# Shaping a minibinder for a phytoene/squalene synthase family protein

The binder covers a largely helical, hydrophobic surface, edged with polar and charged residues, on a phytoene/squalene synthase family protein from Flavobacteriales. Every structure and binding effect here is computed rather than measured.

Target sequence: MKEIFDIVSYRSSEITTKLYSTSFSLGIKALDRELHKPIYAIYGFVRLADEIVDTFHNFDKETLLSKFKHDTHESIKDKISLNPILNSFQDVVNSYNIDLDLVDTF

Starting binder: SMSRLLKIAASRIVDLAARSYTDEEIEERIESYEEIAEQLAKEGDEESQEALEFFLAVITELKEILNQ

This is the structural model for those sequences.
């Protein structure tokens, strides 16, 4: 059921945020509750993108980054991704009409 | 870059959420978030600086809403 998968997707973004950043996670909790999930979704995406660029040294970063960028655009167009981080991200991008040109900046 | 995406997205999300806030509620949040930003500014690591930029963007958006 897509509703359950969307819940999984947002929880995955929250887990990603909390594991990678204590300072940012605590900061998010200071925001109003309705802001938590969409901010987690944005940050989880940003963190995953940063890991490809900065951390995965023993892998083919160029191929991984190219695939990640393509999958990101497809997820926004299709309004779904089987990658939970991309799925919550596209939901926020589409719900808040975030400018797609920004997605190309990495 | 990714920091730019985070700031712009945060500003958009805050703008839509804060449309239901009173000016007093916005002022209280600005004060609270400025305290957090001050603490983050004292830390020297890159993670804290990313969080600082995010909170400064949120504060700026809230102040702009007060001035409209």
């Amino acid at each position: 059921m897509k509703e359950i998968f969307d819940i999984v997707s947002y929880r995955s973004s929250e887990i990603t945020t909390k594991l990678y950043s204590t300072s940012f996670s605590l900061g998010i909790k200071a925001l109003d509750r309705e802001l938590h999930k969409p901010i987690y979704a944005i940050y989880g995406f940003v963190r995953l993108a940063d890991e490809i660029v900065d951390t995965f040294h023993n892998f083919d970063k160029e191929t991984l980054l190219s695939k990640f960028k393509h999958d990101t655009h497809e997820s926004i167009k299709d309004k779904i991704s089987l990658n939970p981080i991309l799925n919550s991200f596209q939901d926020v991008v589409n719900s808040y009409n975030i400018d797609l040109d920004l997605v190309d900046t990495f | 870059s990714m920091s730019r995406l985070l700031k712009i997205a945060a500003s958009r999300i805050v703008d839509l959420a804060a449309r239901s806030y009173t000016d007093e509620e916005i002022e209280e949040r600005i004060e609270s978030y400025e305290e957090i930003a001050e603490q983050l500014a004292k830390e020297g690591d890159e993670e804290s600086q990313e969080a600082l930029e995010f909170f400064l963007a949120v504060i700026t958006e809230l102040k702009e809403i007060l001035n409209q």

The binder has 68 residues in three helices. Each round mutates the best design so far, the incumbent, and is judged against it. Residues belong to the binder unless labelled as the target's.

## Contacts across the three helices

Q: What does L6Q's position contribute, as probed in round 1 by L6->Q/I36->R/L40->F?

A: The design is less likely to bind, by the model. L6 in helix 1 rests on target F24, I42 and Y43, whereas glutamine only grazes the last two. In helix 2, R36 gains contact with target A30, and F40 with target S23 and G27. Lost hydrophobic packing at position 6 may outweigh those gains.

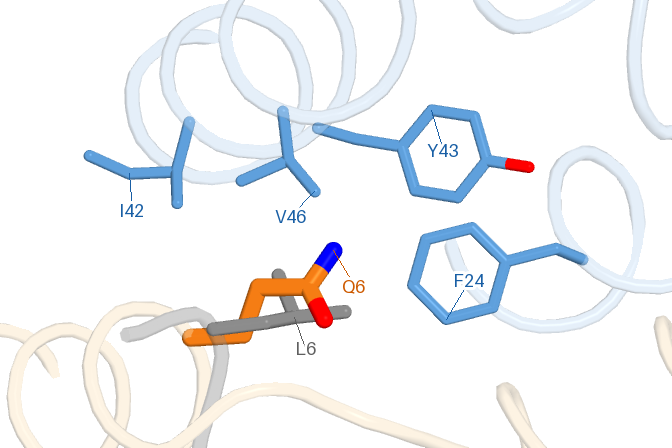
L6->Q beside target F24, I42, Y43 and V46, with the old side chain gray, the new one orange and target residues blue. Each close-up shows one of several predicted models, with close polar atoms joined by dashes; only those that persist from model to model count as bonds in the text.

Q: How does L6->S/E47->A fare in round 2?

A: The model rates binding less likely. Little S6 makes no lasting contact, and alanine in helix 3 cannot form E47's hydrogen bonds to target S21 and the target T22 backbone. Either loss could be responsible.

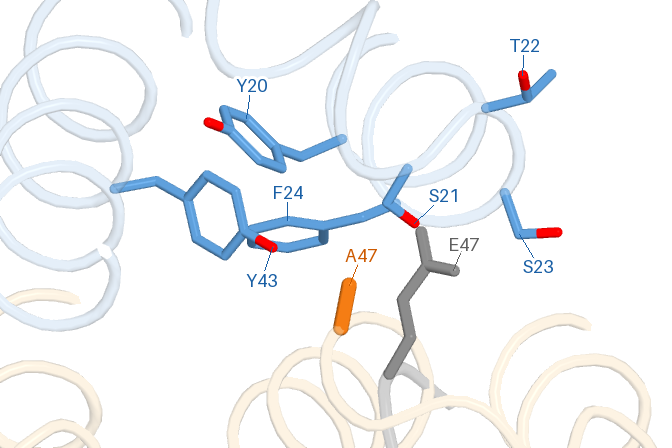
E47->A near target S21, T22 and Y43.

Q: What follows from A9->D/E47->A in round 3?

A: Binding is again predicted to be less likely, so the starting design remains the incumbent. Position 9 in helix 1 moves from target I42 to target I98, placing a charge against hydrophobic surface, which is probably costly. A47 touches target S21 but forms no hydrogen bond.

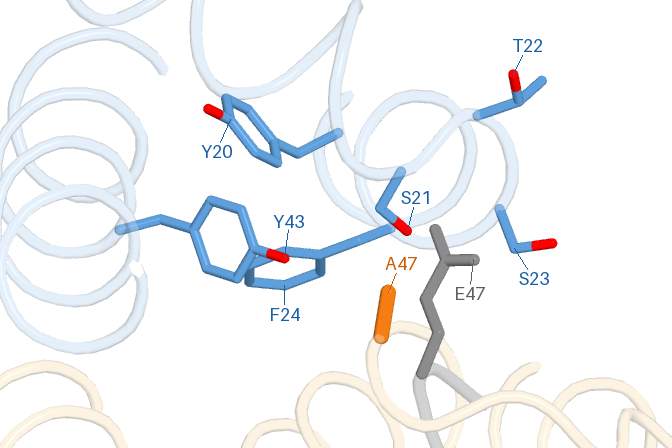
E47->A among target Y20, S21, T22 and S23.

Q: What does F54->M do to helix 3 in round 4?

A: It makes binding more likely, by the model, and is carried forward. Methionine touches the same target residues as phenylalanine: F24, L31 and I39. Its flexible chain may let the helices settle better, since Y33 gains a hydrogen bond to the target D32 backbone and D45 gains one to target S23.

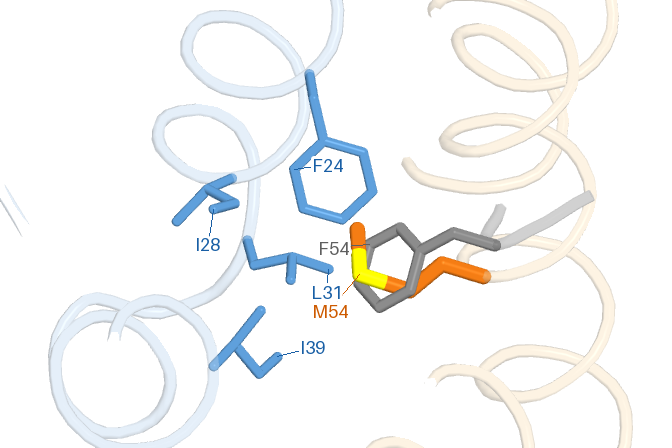
F54->M with target F24, I28, L31 and I39.

## Helix 1 and the face of helix 3

Q: What happens with I13->D/E47->D/F55->Y in round 5?

A: By the model, this design is far less likely to bind. I13 lies against target P38 and Y96; aspartate instead sits near the like charge of target D32, and the binder shifts. D47 switches from target S21 to target Y43, while Y55 adds a hydrogen bond to the target G27 backbone. Charging hydrophobic position 13 is a plausible cause, though not isolated.

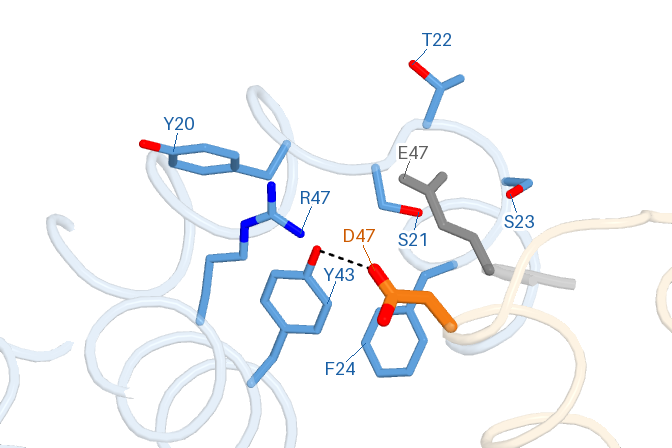
E47->D near target S21, Y43 and R47.

Q: Where does R12->Y/F55->T lead in round 6?

A: Predicted binding becomes far less likely. In the incumbent, R12 lies on target I98, and F55 covers target G27 and L31. The model cannot place the mutant with confidence, so there are no new contacts to explain the drop.

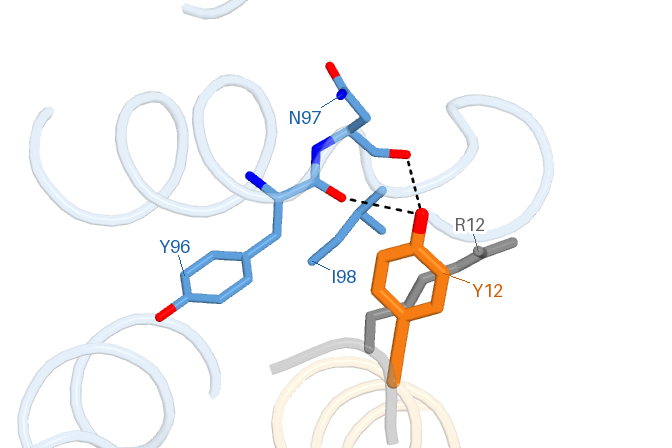
R12->Y with target Y96, N97 and I98.

Q: And R12->A alone, in round 7?

A: This mutant, too, is far less likely to bind in the model. Alanine touches target Y96 instead of target I98, and the binder moves: L5 leaves target F45 and F89, and L6 leaves target F24. Arginine's long side chain apparently helps keep helix 1 in position.

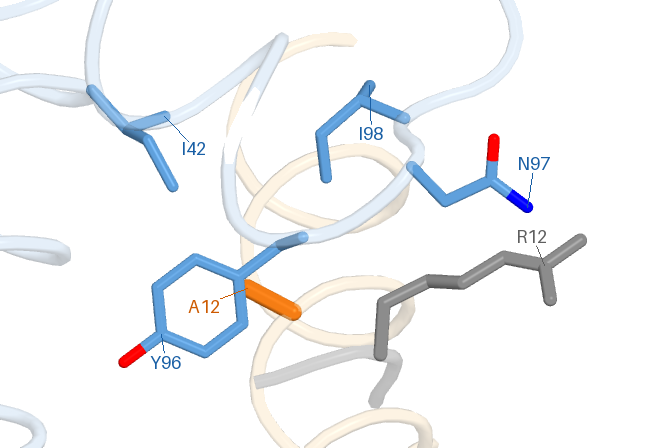
R12->A near target I42, Y96 and I98.

## Around target D32 and G27

Q: What comes of A9->S/S32->R in round 8?

A: The pair is more likely to bind, by the model, and joins the incumbent. Serine stays small and keeps alanine's contact with target I42. In helix 2, S32 has no steady partner, whereas arginine reaches target D32 to form a salt bridge. That charge pairing may explain the gain, but neither mutation is tested alone.

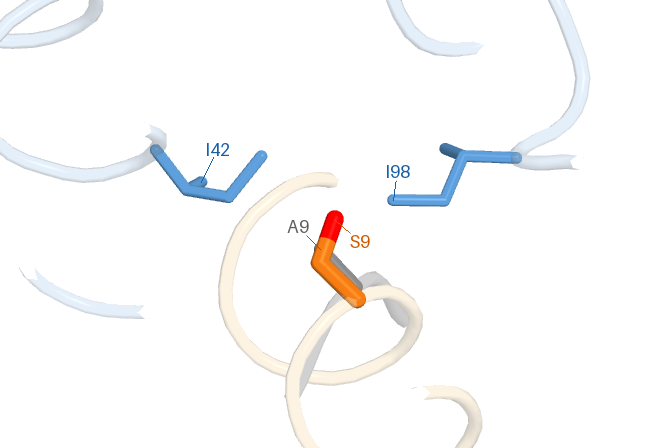
A9->S beside target I42 and I98.

Q: How does round 9 go with Y21->W/A51->V/F55->Y?

A: The model finds binding more likely, and all three mutations are kept. W21, in a loop, gives up tyrosine's hydrogen bond to target E34. The bulkier V51 covers target S23 as well as target F24. Y55 keeps a ring against target G27 and L31, and adds a hydrogen bond to that glycine's backbone. Since F55->Y also appears in round 5, it evidently guarantees nothing by itself.

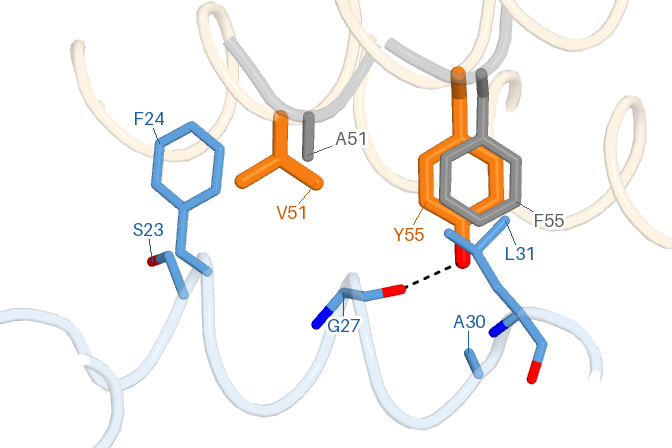
F55->Y and A51->V against target S23, F24, G27 and L31.

## The polar rim

Q: What is the effect of R29->T/E47->D/E53->D in round 10?

A: The design is about as likely to bind, by the model, and the incumbent stays. T29 loses the salt bridge to target D32, perhaps tolerably because R32 supplies another. D47 keeps the hydrogen bond to target S21 but loses the salt bridge to target R47. Position 53 has no steady contact either way.

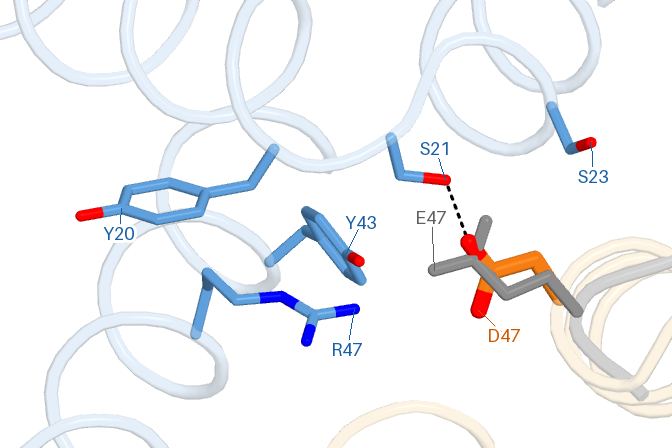
E47->D beside target S21, S23 and R47.

Q: What about E47->D by itself, in round 11?

A: The predicted likelihood of binding is essentially unchanged, and the mutation is not kept. The shorter acid again bonds to target S21 without pairing with target R47, suggesting that this salt bridge is dispensable.

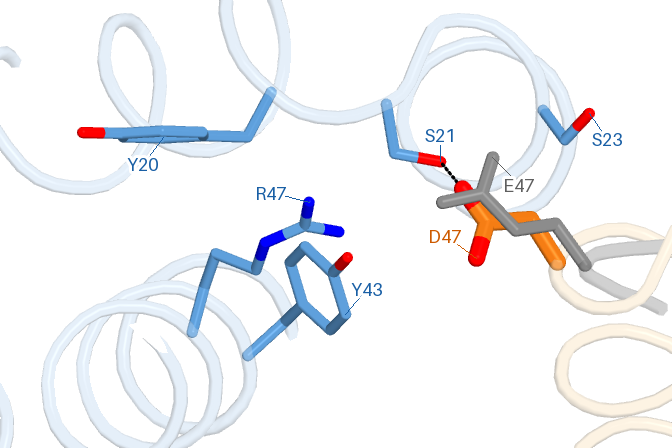
E47->D with target Y20, S21, Y43 and R47.

## Along helix 1 and its neighbours

Q: How does the start of helix 1 respond to M2->G in round 12?

A: Binding is about equally likely in the model, so M2 stays. Methionine lies on target V46 and F106, while glycine only brushes the valine. This packing at the helix tip seems to contribute little.

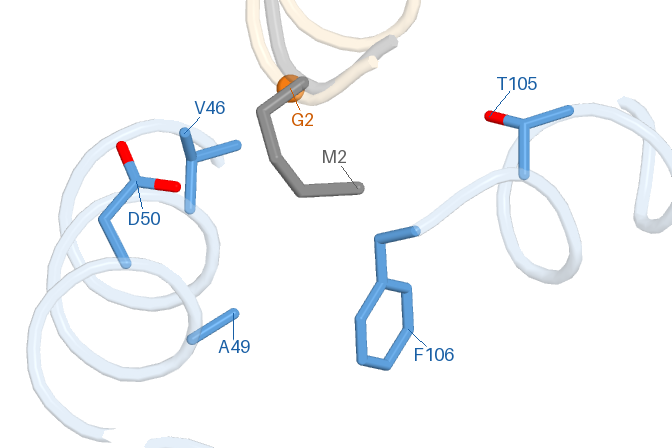
M2->G near target V46, T105 and F106.

Q: What does round 13 show for R12->K?

A: The model sees about the same chance of binding, and R12 remains. Arginine now rests on target Y96 and hydrogen-bonds to its backbone; lysine lies on target I98 instead. Set beside round 7, this suggests that a long, positively charged side chain matters more than that particular bond.

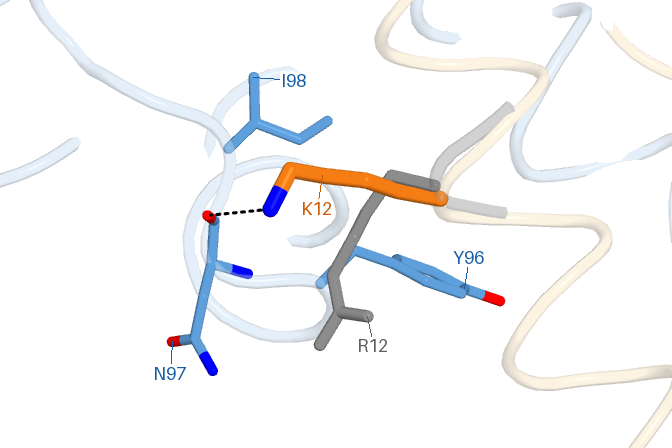
R12->K beside target Y96, N97 and I98.

Q: How does I8->D/E47->N/Y55->I compare in round 14?

A: It is less likely to bind, by the model. D8 still touches target L102, but brings a charge to that greasy residue. N47 loses both the hydrogen bond to target S21 and the salt bridge to target R47. I55 loses the backbone hydrogen bond and only skims target G27 and L31. Any of these could contribute.

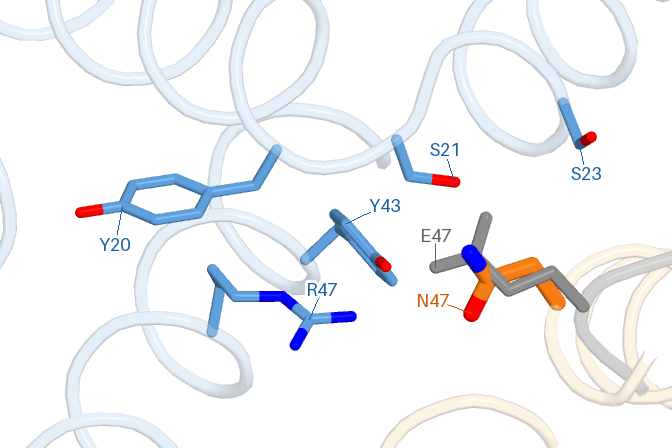
E47->N near target S21, S23 and R47.

Q: What does K42->R in helix 2 bring in round 15?

A: Predicted binding is neither clearly more nor less likely, and the incumbent stands. Neither side chain holds a contact with the target, and the charge is conserved.

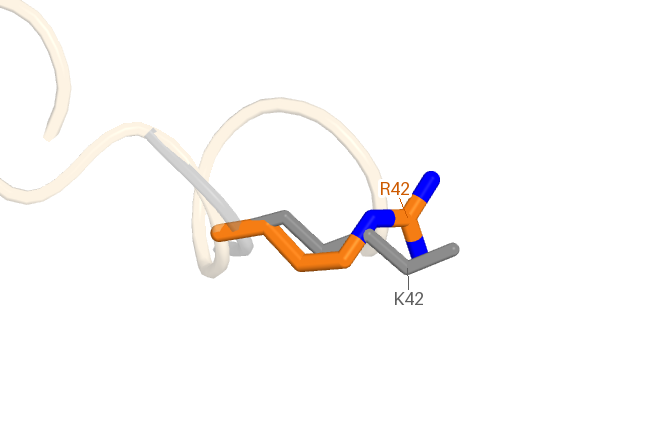
K42->R, with no target residue close enough to draw.

Q: What results from L6->D in round 16?

A: The model makes this mutant less likely to bind. Leucine sits on target F24 and I42; aspartate leaves both for target V46, and M2 also changes partners. This single mutation supports the reading from rounds 1 and 2 that polar residues suit this hydrophobic site poorly.

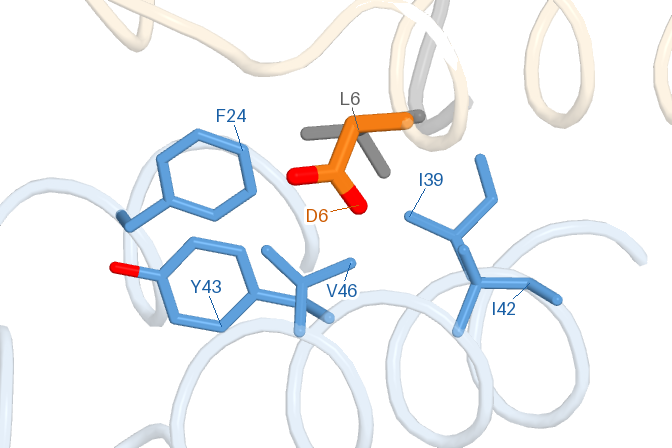
L6->D among target F24, I42, Y43 and V46.

## The whole interface

The best design is the one from round 9, carrying A9->S/Y21->W/S32->R/A51->V/F54->M/F55->Y. By the model, it is far more likely to bind than the starting design, and its interface is predicted with confidence.

Final binder: SMSRLLKISASRIVDLAARSWTDEEIEERIERYEEIAEQLAKEGDEESQEVLEMYLAVITELKEILNQ

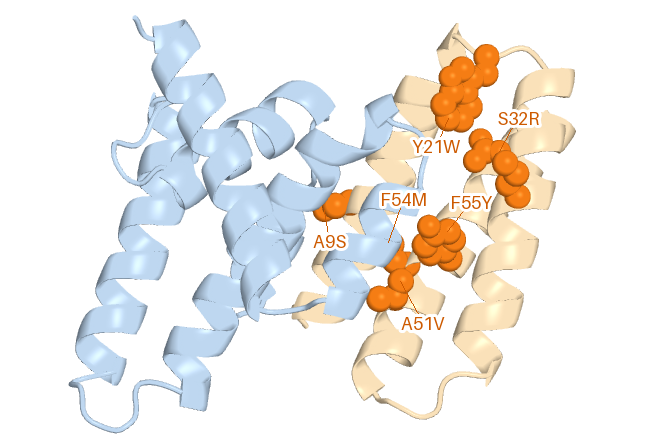
The final complex, with the target pale blue, the binder pale orange and side chains that differ from the start as orange spheres.

The predictions favor a hydrophobic face on helix 1: L5 on target F45 and F89, L6 on target F24 and I42, and I13 on target L35, P38, I39 and Y96. They favor a small residue at 9 and a long, basic one at 12, beside target Y96 and I98. At 54, flexible methionine is preferred to phenylalanine.

With less certainty, because these mutations come in groups, they favor arginine at 32 opposite target D32, valine at 51, an aromatic ring at 55 over target G27 and L31, and an acid at 47 that hydrogen-bonds to target S21. Positions 2 and 42 appear tolerant.

The clearest things to avoid are aspartate at 6 and alanine at 12. Other polar residues at 6, and acids at 8, 9 or 13, occur only in designs predicted to be less likely to bind.